Client: My target is a transposase from Pseudomonadota, possibly just one domain: MPMDIDGLSFEELLELNQRVVARLKMLESMQAHLEMMRFHPGQRVSFAHQGGRLMGTVVKYNRKTVTVVTDNHQSWNVPPHLLSPVKDARPTQPQQPTSDKKQLR

The starting design is a 67-residue minibinder: NPFPIRKVSRRRVEEQARKLREEGGYSPEEIEEIIEGYLAYYPSDQEYSDEEILFFLKEYVKQRRAQ

How does it sit?

Consultant: Binder helix 3 lies along the target's helical stretch from R23 to M37 and reaches H40. The end of binder helix 2 and the following loop run beside target K60 to R63. All structures and binding outcomes here are computed, not measured.

Client: Does the Y60F variant show enhanced affinity over the starting design?

Consultant: Yes, predicted affinity is enhanced, making it the current lead. In helix 3, tyrosine only grazes target M37, whereas phenylalanine packs against both M37 and P41. Shedding the hydroxyl probably suits this nonpolar patch.

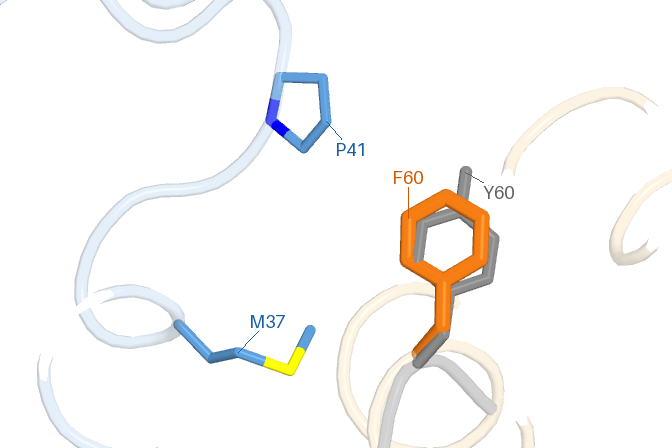
Y60F beside target M37 and P41, with the old side chain gray, the new one orange and target residues blue. Here and below, any dashes link polar atoms that lie close in one sampled model; the text follows the consensus of the predictions, so the two can differ.

Client: How does G37M affect recognition of the target?

Consultant: Predicted recognition suffers. This helix 2 position makes no lasting target contact either way, but binder Q63 loses hydrogen bonds to target F39 and Y61. The added bulk may shift the pose.

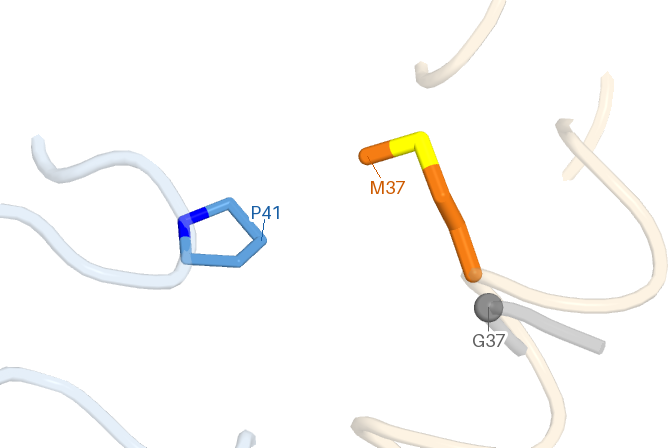
G37M with target P41.

Client: Say whether I5L raises binding.

Consultant: It doesn't; predicted binding falls sharply. Neither loop residue engages the target. Binder A40 and Q63 lose hydrogen bonds to target K60 and F39, but local contacts don't explain why.

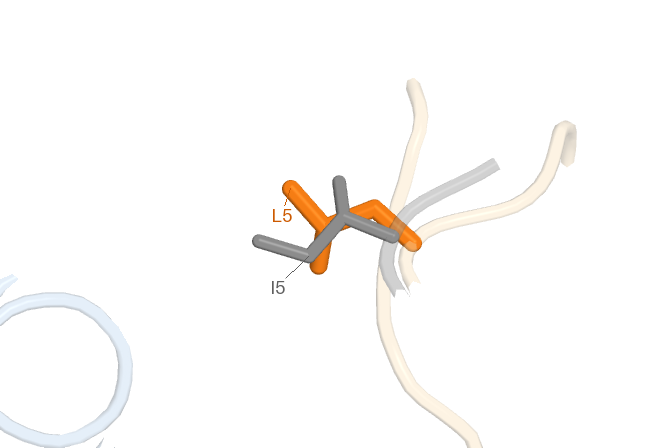
I5L, with no target residue close enough to draw.

Client: Is F56I predicted to strengthen or weaken binding?

Consultant: To weaken it greatly. Isoleucine keeps the contact with target H33 and adds M37, yet binder A40 loses its hydrogen bond to target K60. Branching next to the backbone may sit poorly in helix 3.

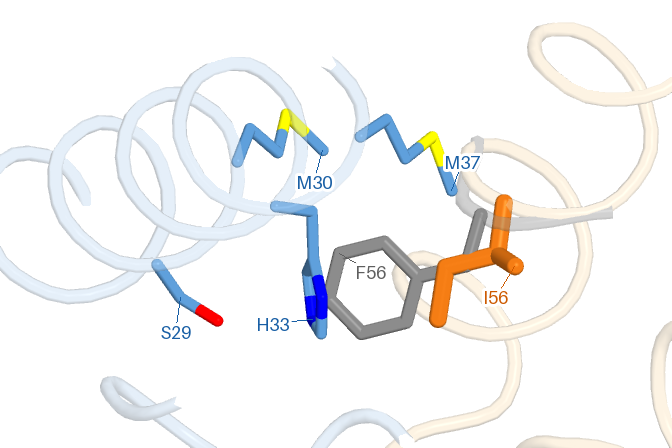
F56I with target S29, M30, H33 and M37.

Client: Do Q16M, P28E, I34V and P43S together improve affinity?

Consultant: Yes, predicted affinity improves, and all four enter the current lead. The first three make no steady target contact. In the loop, S43 keeps proline's packing against target N62 and adds a backbone hydrogen bond with target Y61. Serine has the backbone NH that proline lacks, a plausible benefit, though no substitution can be credited alone.

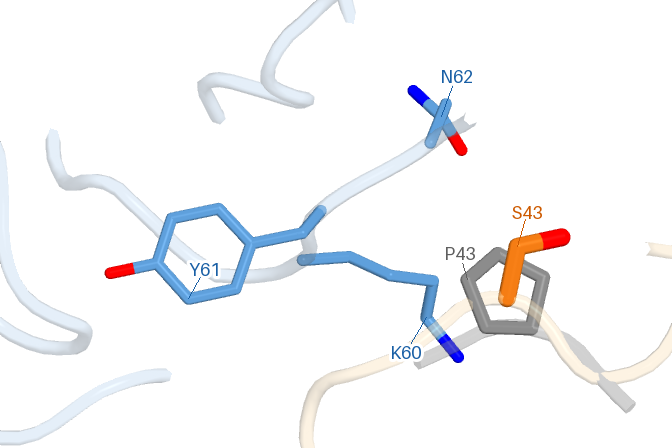
P43S with target K60, Y61 and N62.

Client: Should I expect Y42N, Y48E, S49G and Q67M to leave binding intact, or change it?

Consultant: Expect a change, much for the worse, with no reliable pose predicted. In the current lead, Y42 hydrogen-bonds to target H33 and packs against H33 and Y61. Y48 rests on target R63, S49 grazes target M26, and Q67 meets target H40. Losing two aromatic rings could be costly, but the causes can't be separated.

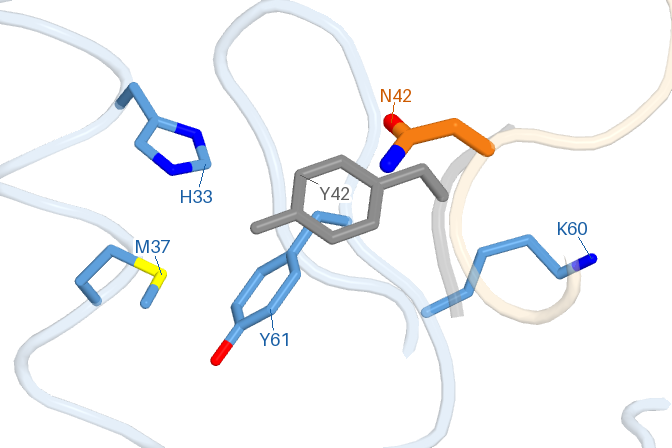
Y42N laid onto the earlier design's pose, with target H33, M37, K60 and Y61.

Client: Does F56I show enhanced affinity when made in the current lead?

Consultant: No, predicted affinity is diminished. Isoleucine again touches target M37 as well as H33, while binder Q63 loses contacts with target F39 and H40. The extra packing seems not to offset disturbance elsewhere.

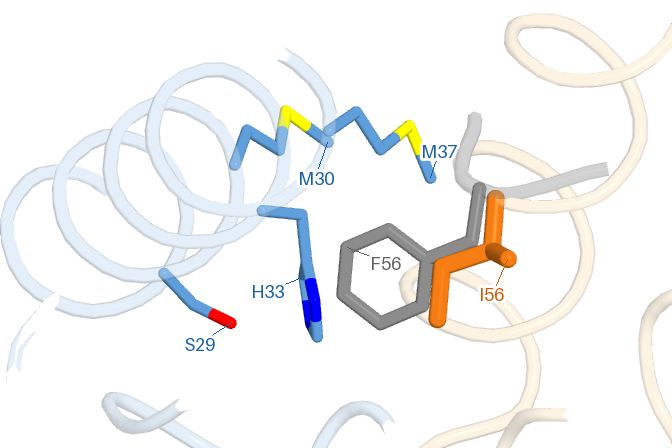
F56I with target S29, M30, H33 and M37.

Client: Help me understand how E14K, Y41W, Q46D and Q63E affect recognition.

Consultant: Predicted recognition suffers badly. Position 14 stays off the interface. W41 keeps its backbone bond with target Y61 but loses target P94, while D46 gains a bond to the target R63 backbone. E63 trades hydrogen bonds with target M37, F39 and Y61 for one with H40. Glutamate cannot donate to backbone carbonyls as glutamine does, which may contribute.

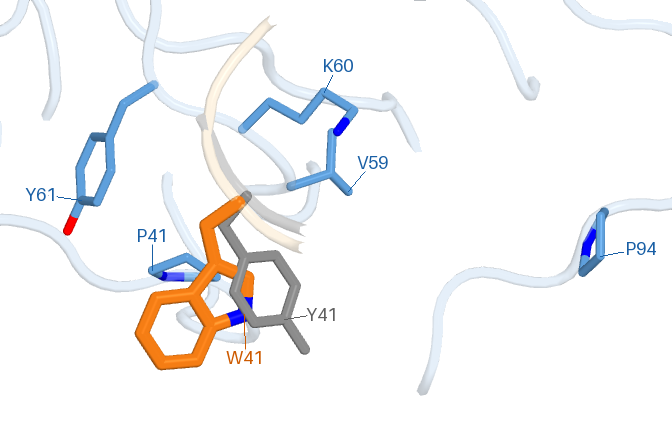
Y41W with target P41, V59, K60, Y61 and P94.

Client: Say whether F56Q raises binding.

Consultant: It does in the prediction, and becomes the current lead. Glutamine packs against target H33 as phenylalanine did, so the ring appears dispensable. Binder E52 gains a salt bridge to target R63, but that also appears with isoleucine and cannot alone explain the improvement. A flexible, polar, helix-friendly residue may simply fit better here.

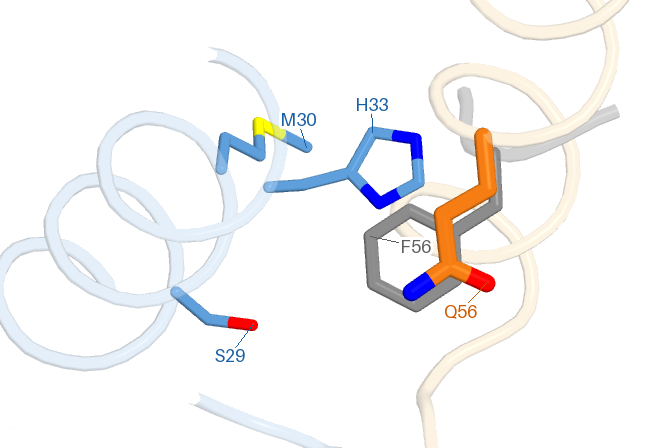
F56Q with target S29, M30 and H33.

Client: Is Y38F predicted to strengthen or weaken binding?

Consultant: To weaken it severely, leaving no dependable pose. Y38 in helix 2 has no steady target contact, so the interface offers no explanation. Its hydroxyl might support the binder's own fold.

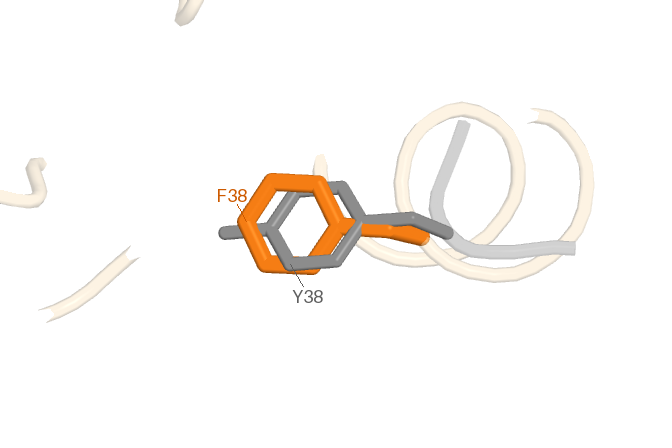
Y38F laid onto the earlier design's pose, with no target residue close enough to draw.

Client: Could you tell me whether I5L improves the current lead's affinity?

Consultant: No, predicted affinity is steady, and the substitution isn't kept. Leucine just brushes target R63, where isoleucine made no lasting contact. The earlier penalty may depend on the surrounding sequence.

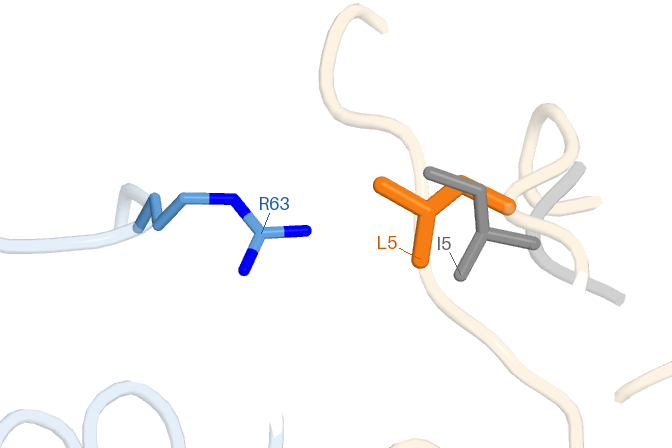
I5L with target R63.

Client: Should I expect Q63F to leave binding intact, or change it?

Consultant: Expect a large change for the worse. Near the end of helix 3, glutamine hydrogen-bonds to target Y61 and the backbone of target M37 and F39. Phenylalanine packs against target M37, H40 and P41 but makes none of those bonds, probably leaving polar groups unsatisfied.

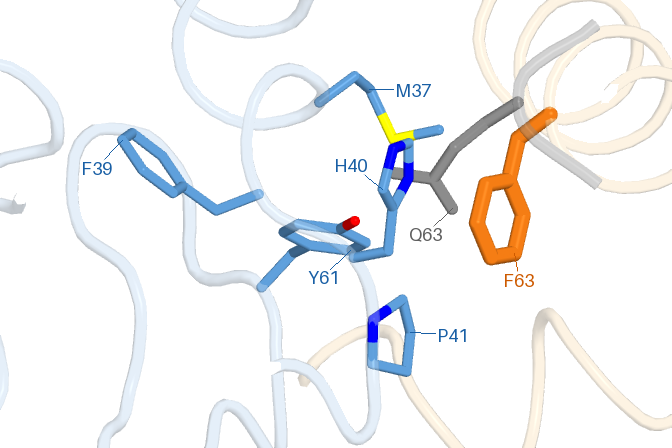
Q63F with target M37, F39, H40, P41 and Y61.

Client: Does the E59R variant show enhanced affinity over the current lead?

Consultant: No, predicted affinity is greatly diminished. Both helix 3 residues pack against target H33, L34 and M37, so the contacts don't account for it. Charge reversal or extra length may be responsible.

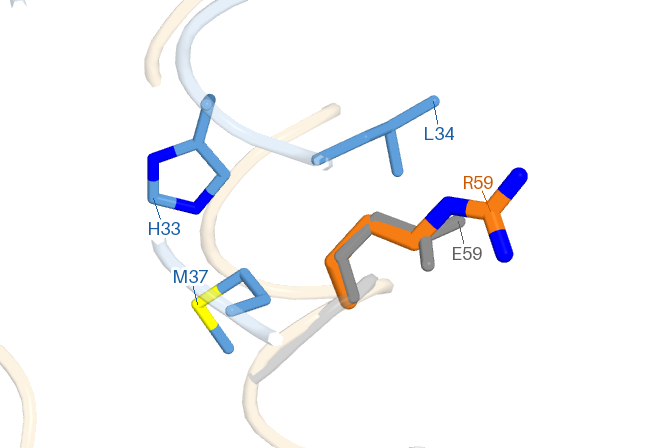
E59R with target H33, L34 and M37.

Client: What does Y42H do to recognition?

Consultant: Recognition is modelled to suffer. Histidine keeps the hydrogen bond to target H33 and the packing against H33 and Y61. However, neighbouring binder S43 loses its backbone bond with target Y61, suggesting that the larger ring helps position this loop.

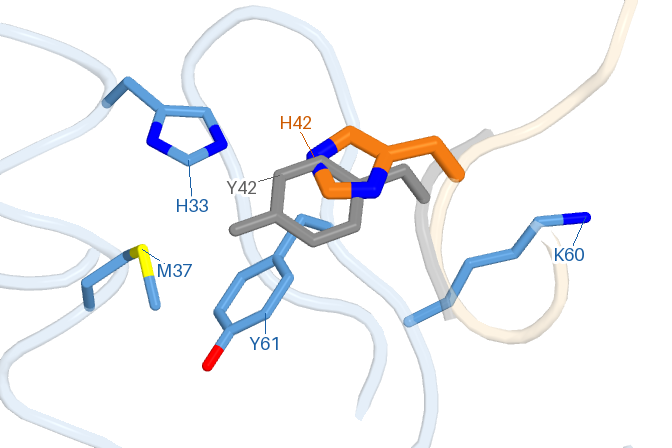
Y42H with target H33, M37, K60 and Y61.

Client: Say whether E51Q raises binding.

Consultant: It doesn't; predicted binding is flat, so the current lead stands. This helix 3 residue keeps target M26 but loses target M30 and the salt bridge to target R23. That charge pair apparently adds little.

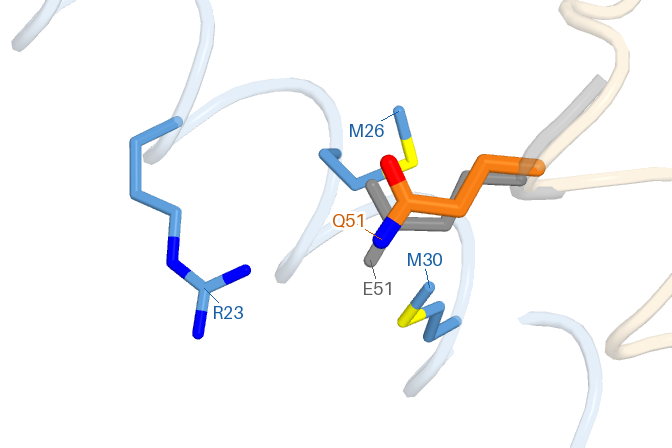
E51Q with target R23, M26 and M30.

Client: Is E52D predicted to strengthen or weaken binding?

Consultant: To weaken it drastically, with no trustworthy pose. From helix 3, glutamate packs against target M26, hydrogen-bonds to target S29 and pairs with target R63. Aspartate keeps the charge but is one carbon shorter and less comfortable in helices, so reach or helix stability may be at fault.

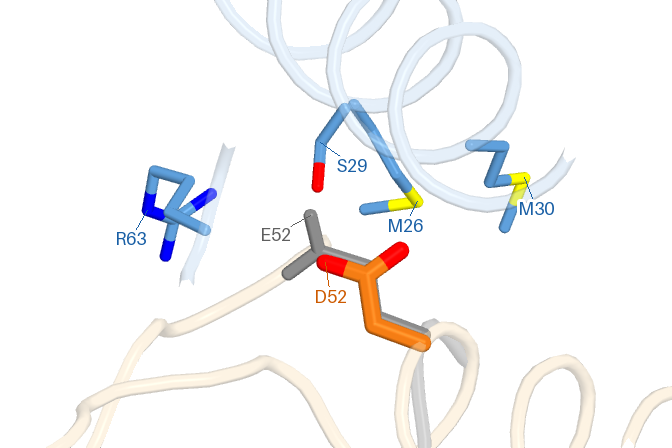
E52D laid onto the earlier design's pose, with target M26, S29, M30 and R63.

Client: Would Y41R, S43P, F60Y and Q63H together improve affinity?

Consultant: No, predicted affinity drops steeply and no convincing pose emerges. In the current lead, Y41 and F60 pack against target P41, while Y41, S43 and Q63 all hydrogen-bond with target Y61. Disturbing these together may undo that region, though individual effects remain unknown.

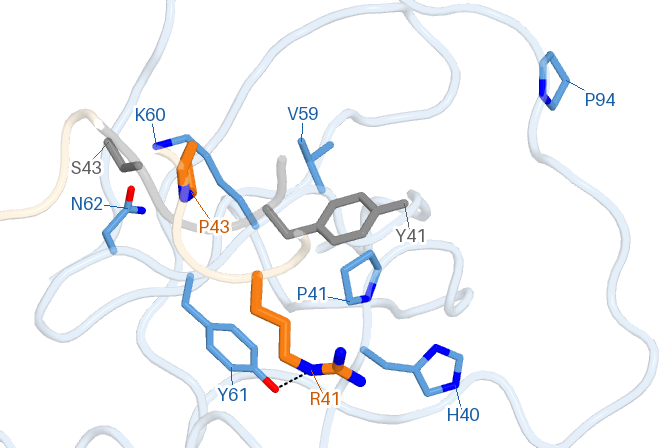
Y41R and S43P with target H40, P41, V59, K60, Y61, N62 and P94.

Client: Which design comes out best overall?

Consultant: The one carrying Q16M, P28E, I34V, P43S, F56Q and Y60F. It has a confidently modelled interface and is predicted to bind far better than the start: NPFPIRKVSRRRVEEMARKLREEGGYSEEEIEEVIEGYLAYYSSDQEYSDEEILFQLKEFVKQRRAQ

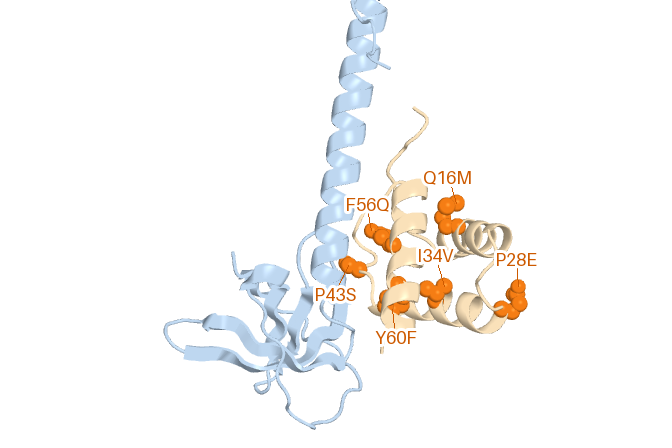
The final complex, with the target pale blue, the binder pale orange and side chains that differ from the start as orange spheres.

Client: What does this target want from a binder?

Consultant: The predictions favor a loop that pairs with the target backbone from K60 to R63, using binder A40, Y41, S43 and E47, with tyrosine at binder 42 against target H33 and Y61.

Along helix 3, they favor full-length glutamate at 52 for target S29 and R63, glutamine at 56 beside target H33, and glutamate at 59. Phenylalanine at 60 suits target P41, and glutamine at 63 supplies hydrogen bonds to target M37, F39 and Y61. Binder F55 covers target M30 and L34, though no variant tests it, and the charge at binder 51 looks optional.

They argue against aspartate at 52, isoleucine at 56, arginine at 59, phenylalanine at 63 and histidine at 42. Away from the interface, they favor keeping binder G37 small and the hydroxyl on Y38.